Side-chain recognition between a nanobody and a DUF2158 protein

The target is a DUF2158 domain-containing protein from Pseudomonadota.

Target sequence: MDLKPGDIVMLKSGGQAMTVAEAGEDSAVCLWMGEEGDLFRETLPLAVLDSIAVEVDDEDDNDDLDEDEQTKVA

Starting nanobody, numbered sequentially along the chain: QVKLEESGGGLVQAGGSLRLSCAASGSIDSSYLMGWFRQAPGKEREFVADIQWSGGSTYYADSVKGRFTIYRDNYKNTVYLQMNSLKPEDTAVYYCNALDQYEARSYWGQGTQVTVSS

A model of the two together, with the target as the first chain:
């Protein structure tokens, strides 16, 4: 499992989605808000996490997803 | 649906300050965890800060603790990032993020460039 900061994860046991703040070799720092809105932070083992597929894919007629070559892209 | 619009980026001298804004529009509520990430050229995206919906609790990356402050204005539905004592290492595109914890869906702004010159 390759996690990056900003990825969405949840416990394999279920629950709310969490944001990955940092990803390590065997663990990740995860952030979420509880039922009352409190911000929680925990370092959780990757073994107890599932990554969540992010967003709908934009399917274009372009089969390969390369950067468009708008050459003035700054 | 939620849209995020960042602003406040620009060019600033080392040691200077900038304040980024992230205006949220749409149906946003207490299920949304908001914060900031950044990505410098050639580097992975990095967490910067998160803020509780009520604005009481915050969490910062070690690299910005003591220099950056995240806060929100409940009236304007806007999250701010006050960046002080800026360093060249802070140069990056800064992205606002909102995670809908219930729907497990995140929203990202387009990013705002911050450039810190020495």

All structures and binding effects described here come from computation, and none has been measured.

1. L99T, in CDR3, is predicted to weaken binding relative to the starting nanobody, which remains the parent (the best design so far). The binder's Leu99 rests against target residues Ile8, Ala17, Met18 and Thr19. With threonine there, the complex cannot be modelled with confidence. A short, polar side chain probably covers this largely nonpolar patch less well.

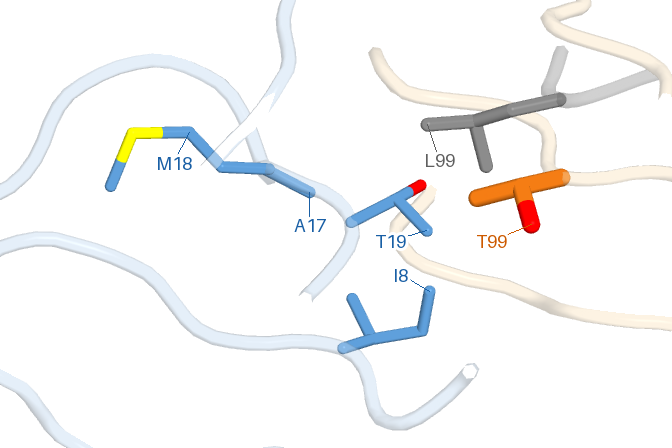
L99T beside target Ile8, Ala17, Met18 and Thr19, with the old side chain in gray, the new one in orange and target residues in blue. Each close-up shows one of several predicted models, with close polar atoms joined by dashes; some don't hold up in repeat predictions, and the text doesn't count them.

2. With Q52K/Y59K, both in CDR2, predicted binding is sharply reduced. In the parent, Gln52 hydrogen-bonds to the backbone of target Gly37, while Tyr59 lies against target Leu31 and Arg41. No reliable binding geometry emerges for the double lysine design. A positive charge near the target's Arg41 may be unfavorable, but the two edits cannot be judged separately.

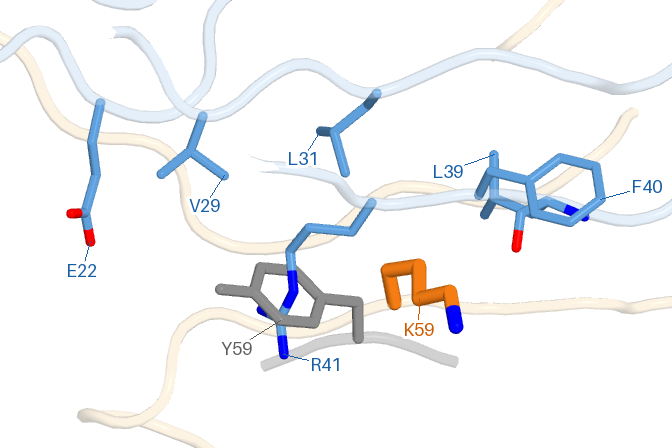
Y59K with nearby target residues, including Leu31, Leu39 and Arg41.

3. D50E/Q52I leaves predicted binding about the same and is not kept. In CDR2, the longer Glu50 retains the aspartate's contact with target Leu31 and also reaches Leu39. Ile52 exchanges the hydrogen bond to target Gly37 for packing against Met33 and Leu39, while the binder's Leu33 loses touch with Leu39. These gains and losses may simply cancel.

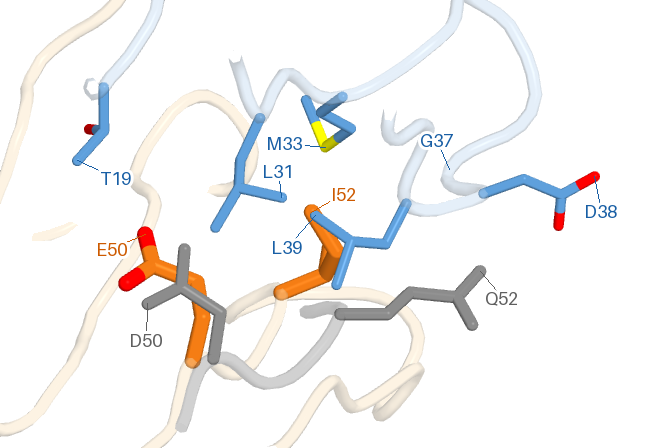
D50E/Q52I near target Leu31, Met33, Gly37 and Leu39.

4. S57Y/Y59M underperforms the parent in silico. In CDR2, Ser57 touches only target Leu39, whereas Tyr57 extends over Gly37 and Asp38 as well. Met59 keeps target Arg41 but trades Leu31 for Leu39 and Phe40. The nanobody shifts: its Leu33 and Asp50 also leave target Leu31, and its Gln52 loses the bond to Gly37. The new contacts apparently do not make up for uncovering Leu31.

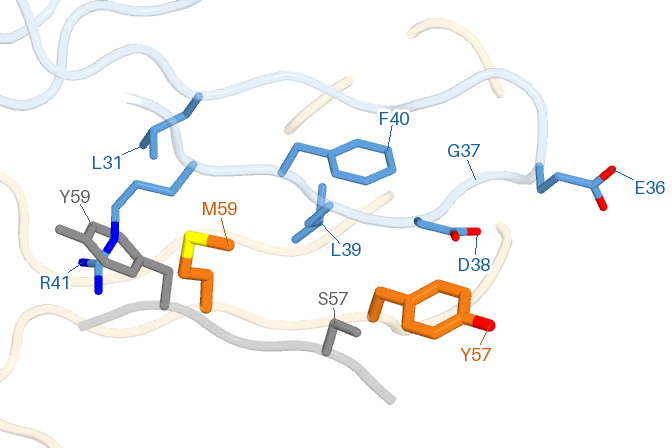
S57Y/Y59M beside target Leu31 and the stretch from Glu36 to Arg41.

5. Q52S comes out ahead in the prediction and becomes the parent. The serine gives up glutamine's hydrogen bond to the backbone of target Gly37 and sits against Met33 instead. That bond is evidently dispensable. A compact side chain may fit this edge of the site more easily than a long, flexible one, which loses more freedom on binding.

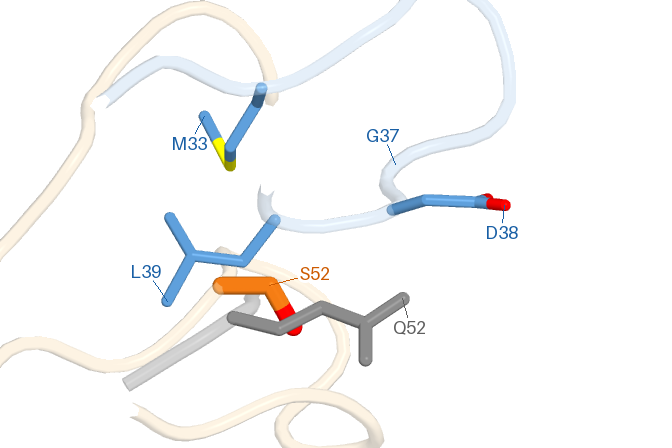
Q52S with target Met33, Gly37, Asp38 and Leu39.

6. Predicted binding is essentially unchanged by E103R/S106A, in CDR3, and the parent stays. Neither glutamate nor arginine at binder position 103 makes a lasting contact with the target, which may explain why the charge reversal is tolerated. Ala106 meets target Ile8 just as Ser106 does, so the hydroxyl seems to add little.

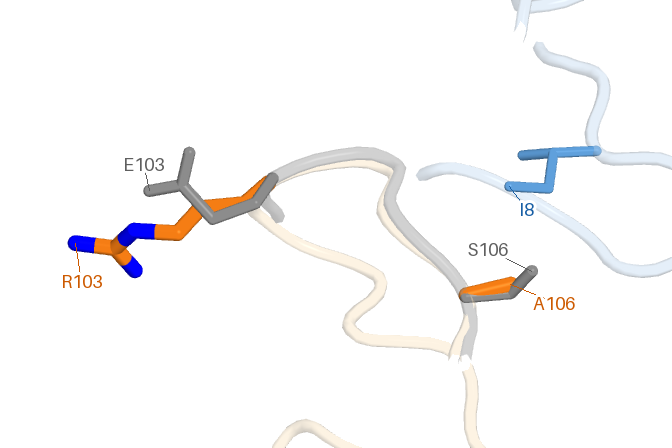
E103R/S106A and target Ile8, with the old binder laid onto the new pose.

7. The CDR1 pair S30V/L33V comes out behind in the prediction. Binder position 30 only grazes target Met33 with either residue. The parent's Leu33 spans target Leu31, Trp32, Met33 and Leu39, but the shorter Val33 reaches only the last two. The binder's Ser52 gains contacts with target Gly37 and Leu39, apparently too little to compensate. Lost nonpolar packing at position 33 is the likelier cause, although that edit is not tested alone.

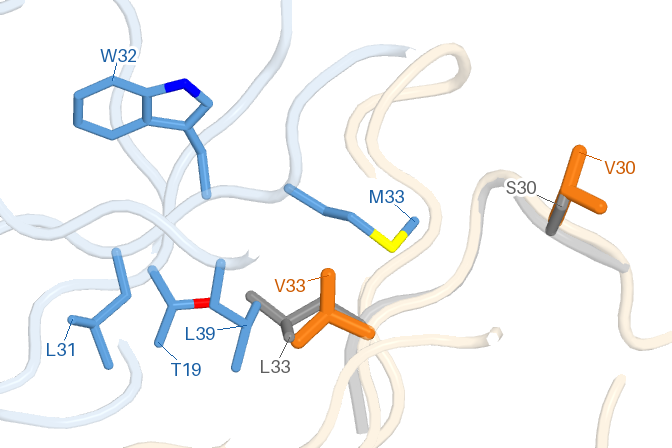
S30V/L33V near target Leu31, Trp32, Met33 and Leu39.

8. S30G makes no appreciable difference to predicted binding and is set aside. Like the serine, glycine at this CDR1 position makes only glancing contact with target Met33. Removing the side chain therefore seems to cost the interface little.

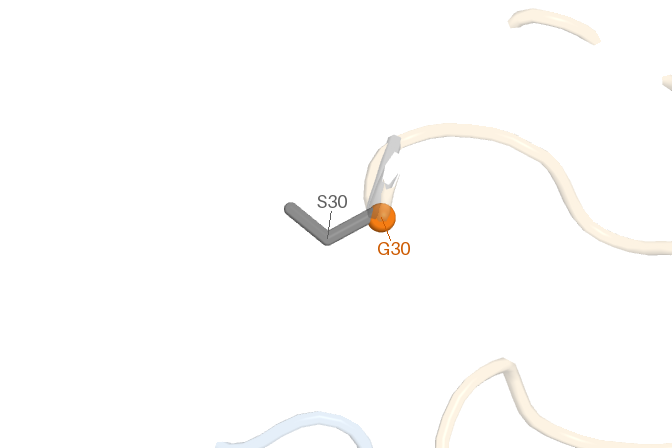
S30G, with no target residue close enough to be drawn.

9. Y32K/S106G performs on a par with the parent in silico and is not carried forward. In CDR1, both Tyr32 and Lys32 merely brush target Met33. In CDR3, Gly106 retains only a trace of the serine's contact with target Ile8. Both positions appear peripheral, since the pair can change this much in chemistry with little effect.

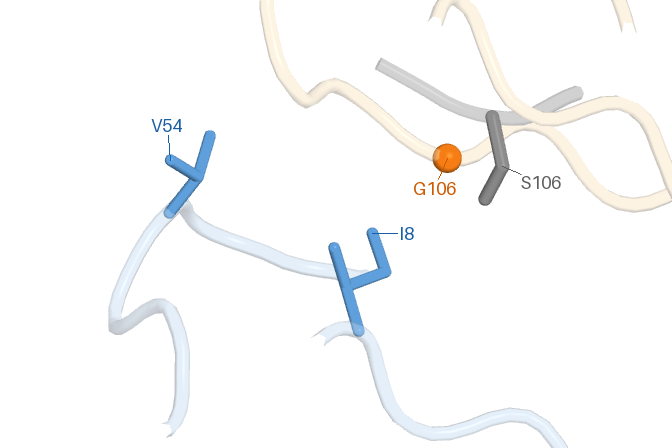
S106G beside target Ile8 and Val54.

10. Predicted binding is reduced by A104N/R105L, in CDR3. The parent's Ala104 lightly touches target Ile8, Ala17 and Ile52, and its Arg105 skims Ile8. Asn104 now presses against target Ala17, and Leu105 against Glu55. Meanwhile the binder's Leu99 loses target Thr19, and its Gln101 loses a backbone-to-backbone hydrogen bond with Ala17. The new contacts may come at the price of unseating the rest of the loop.

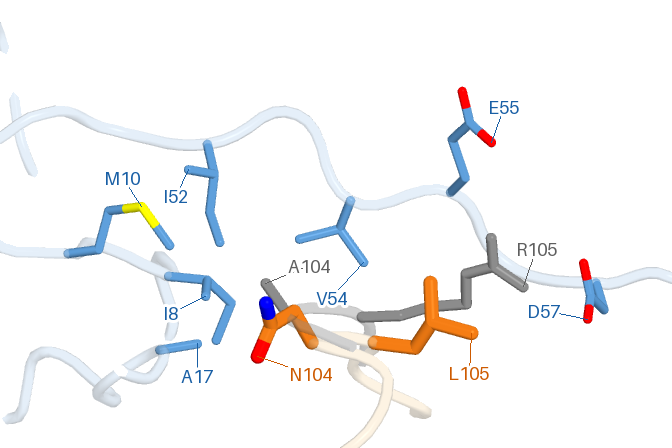
A104N/R105L among target residues including Ile8, Ala17, Ile52 and Glu55.

11. S52K/S54G, in CDR2, is predicted to weaken binding greatly. Lys52 keeps the serine's contact with target Met33 and adds a hydrogen bond to the Gly37 backbone, while Gly54 loses a faint contact with Gly37. Elsewhere, the binder's Leu33 leaves target Trp32 and its Glu44 leaves Pro5. These changes hardly explain so large a drop. Lysine at 52 also features in design 2, which makes it suspect, but in both cases another edit accompanies it.

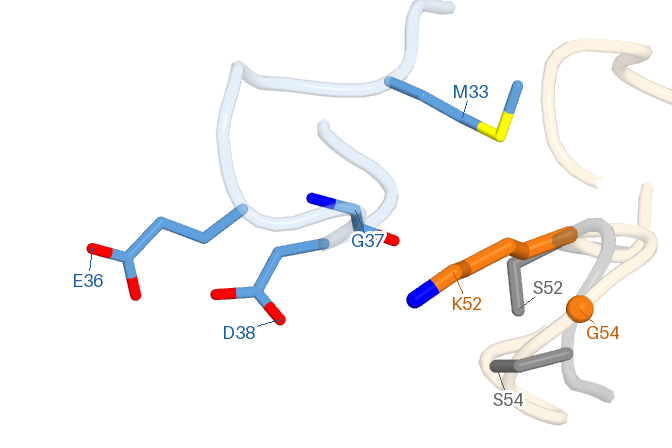
S52K/S54G near target Met33, Glu36, Gly37 and Asp38, with the old binder laid onto the new pose.

12. L99R falls far behind the parent in the prediction. Arginine still lies against target Ile8, Met18 and Thr19, and even hydrogen-bonds to Thr19, but loses leucine's contact with Ala17. The binder's Leu33 also parts from target Leu31, Trp32 and Met33. A long, charged group is probably costly to bury here and disturbs the neighboring packing. Like threonine, it suggests that this position needs a nonpolar side chain.

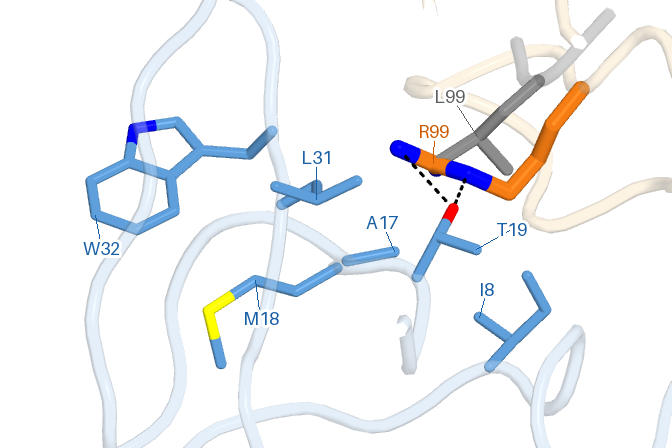
L99R with target Ile8, Ala17, Met18, Thr19, Leu31 and Trp32.

13. Q101S, in CDR3, is predicted to weaken binding. The parent's Gln101 lies against target Gln16, Trp32 and Met33 and hydrogen-bonds to the Met33 backbone, while its own backbone bonds to that of Ala17. Serine keeps the Gln16 contact and the Ala17 bond but loses Trp32 and Met33. It seems too short to bridge these two segments of the target.

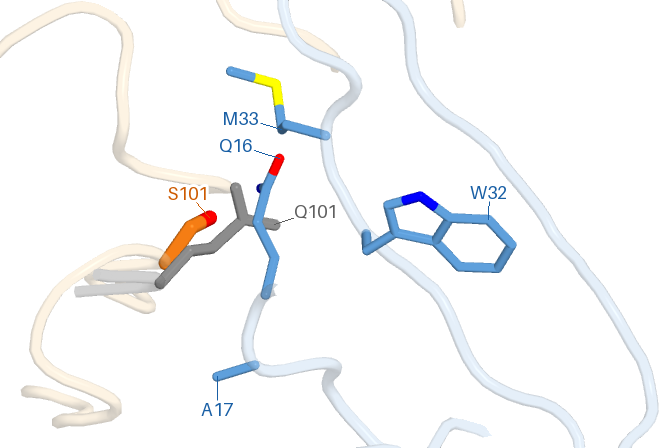
Q101S among target Gln16, Ala17, Trp32 and Met33.

14. L99F has no clear effect on predicted binding, so the parent is retained. Phenylalanine covers the same target residues as leucine: Ile8, Ala17, Met18 and Thr19. Around it, the binder's Ser52 gains a hydrogen bond to target Gly37, while binder residues Leu33, Phe37 and Ser106 lose target Trp32, Thr19 and Ile8, respectively. The patch seems to accept a larger hydrophobic group without rewarding size alone.

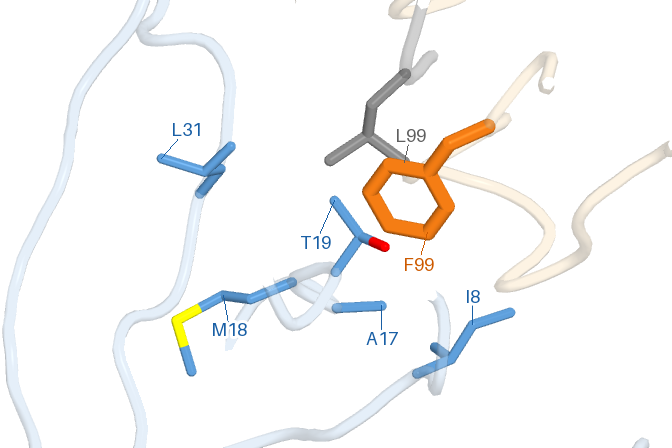
L99F with target Ile8, Ala17, Met18, Thr19 and Leu31.

15. S30I/Q101S underperforms in silico. Where Ser30 only grazes target Met33, Ile30 reaches Glu36 and Gly37. Of the contacts made by the binder's Gln101, Ser101 preserves just the backbone bond to target Ala17. Q101S is unfavorable by itself in design 13, and the added CDR1 packing does not rescue it.

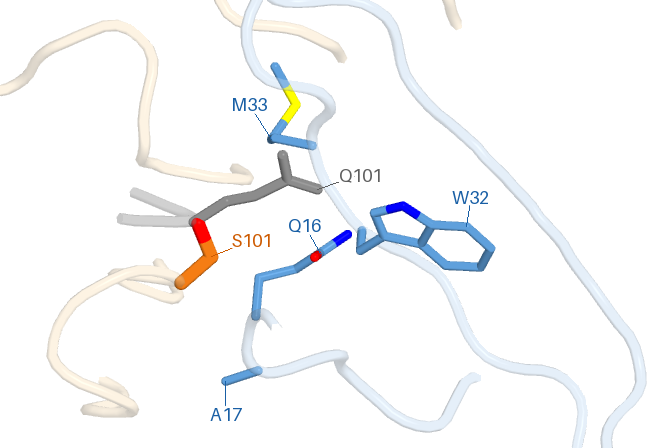
Q101S beside target Gln16, Ala17, Trp32 and Met33.

16. With Q101V, predicted binding is reduced. Valine keeps contact with target Gln16 and Met33, along with the backbone bond to Ala17. It loses Trp32, however, and its side chain cannot hydrogen-bond to the Met33 backbone. The nanobody also shifts, its Glu44 leaving target Pro5 and its Ser52 bonding to Gly37. Together with the serine result, this suggests that position 101 needs glutamine's reach and polar tip.

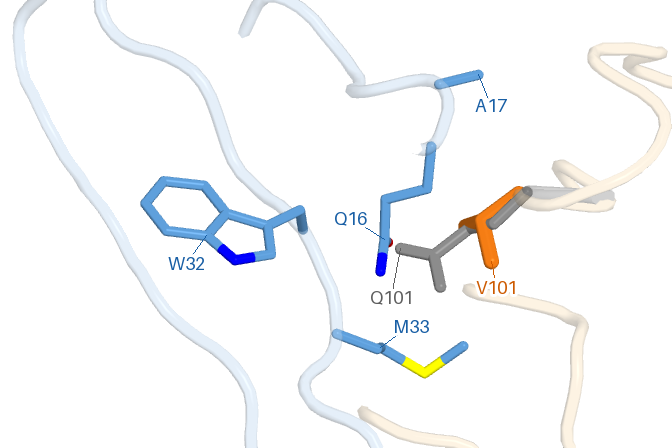
Q101V among target Gln16, Ala17, Trp32 and Met33.

17. D50S/L99F outperforms the parent in silico and replaces it. Asp50 sits against target Leu31, whereas Ser50 only brushes Leu31 and Leu39. Phe99 covers the same patch as leucine, and binder residues Leu33, Phe37 and Gln101 lose target Trp32, Thr19 and Gln16, respectively. Because L99F alone is neutral on the same parent, the gain points to D50S, by itself or in concert with Phe99. Serine may spare the cost of stripping water from a carboxylate beside a leucine, a cost that the glutamate of design 3 would share.

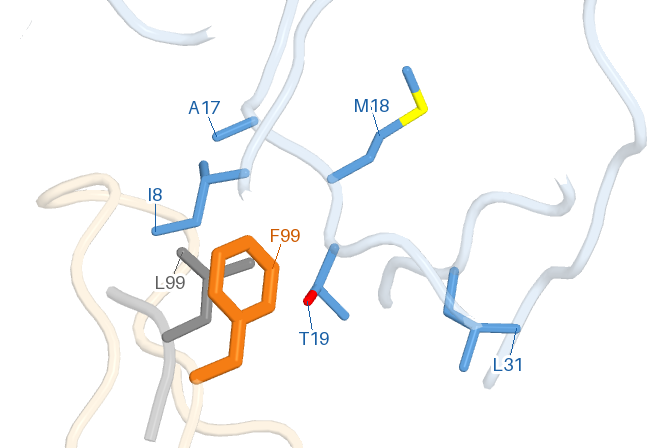
L99F beside target Ile8, Ala17, Met18, Thr19 and Leu31.

18. Predicted binding is improved by Y32F/S52N, and this design becomes the parent. Phe32, like the tyrosine, scarcely reaches target Met33. In the outgoing parent, Ser52 lies against target Asp38 and Leu39, whereas Asn52 rests on Met33 and hydrogen-bonds to the Gly37 backbone. The binder's Gln101 gains contact with target Gln16 and Trp32, while its Ser57 loses a hydrogen bond to the Leu39 backbone. Asparagine may supply glutamine's bond from a better-fitting, shorter side chain, but neither edit is isolated.

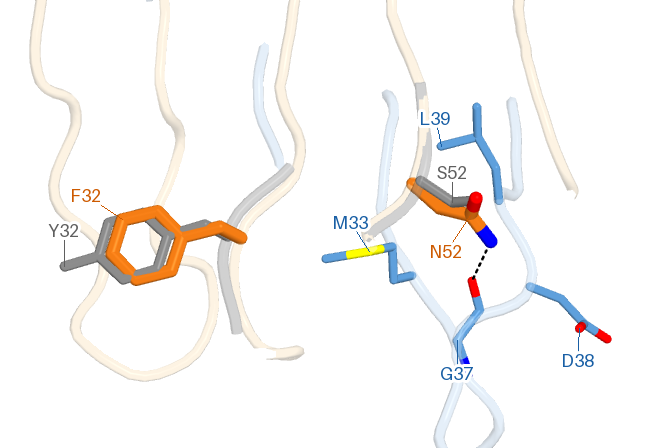
Y32F/S52N near target Met33, Gly37, Asp38 and Leu39, with the old binder laid onto the new pose.

19. A104T comes out behind in the prediction and is dropped. Threonine turns alanine's light touches on target Ala17 and Ile52 into firmer contacts, but the binder's Gln101 loses target Trp32. As with the asparagine in design 10, extra bulk at 104 coincides with a lost Gln101 contact, suggesting that a small residue lets CDR3 settle better.

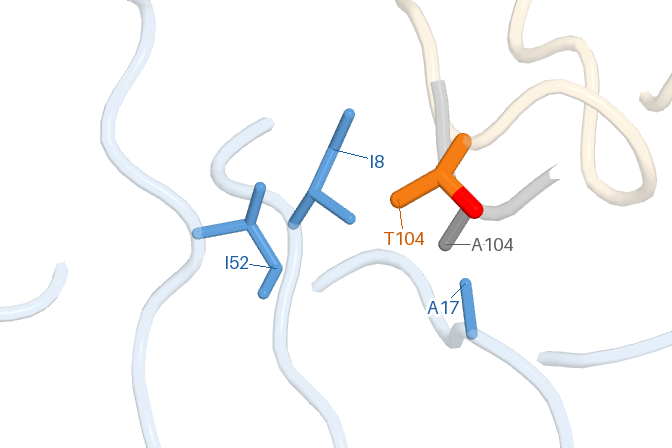
A104T with target Ile8, Ala17 and Ile52.

Design 18 is the best overall. It differs from the starting nanobody by Y32F/D50S/Q52N/L99F, its interface is modelled with confidence, and its predicted binding is much stronger.

Final nanobody: QVKLEESGGGLVQAGGSLRLSCAASGSIDSSFLMGWFRQAPGKEREFVASINWSGGSTYYADSVKGRFTIYRDNYKNTVYLQMNSLKPEDTAVYYCNAFDQYEARSYWGQGTQVTVSS

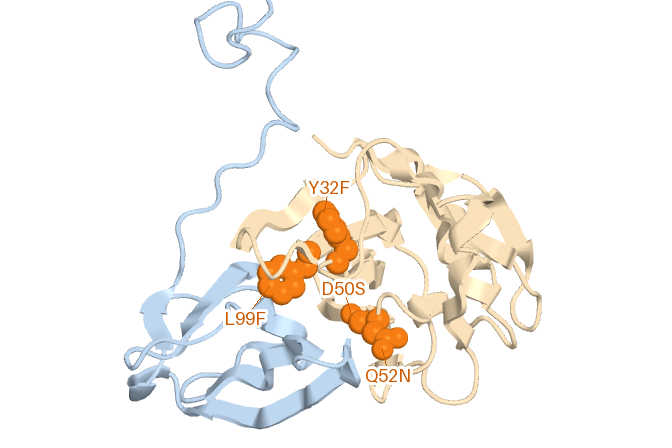
The final complex, with the target in pale blue, the binder in pale orange and the side chains that differ from the start as orange spheres.

The predictions favor a binder that covers two largely nonpolar areas on this target's strands. Target Ile8, Ala17, Met18 and Thr19 call for a sizable hydrophobic residue at binder position 99, either leucine or phenylalanine. Target Leu31, Met33 and Leu39 are served by the binder's Leu33, with its Tyr59 lying across target Leu31 and Arg41. Between these areas, glutamine is preferred at binder position 101, where it reaches target Trp32 and bonds to the Met33 backbone.

In CDR2, the best predictions have compact, uncharged polar residues: serine at 50 and serine or asparagine at 52. The framework, never edited here, completes the modelled interface. Binder residues Phe37, Arg45 and Trp108 gather around target Pro5 and Gly6, and the binder's Phe47 lies on target Ala21 and Leu31. Binder positions 30, 32, 103 and 106 appear more tolerant.

The predictions disfavor threonine or arginine at binder position 99, shorter side chains at 101 and added bulk at 104. On the less direct evidence of paired edits, they also disfavor lysine at 52, shortening Leu33 and replacing Tyr59. An extra contact or hydrogen bond is no assurance of better predicted binding, especially when the central packing is lost in exchange.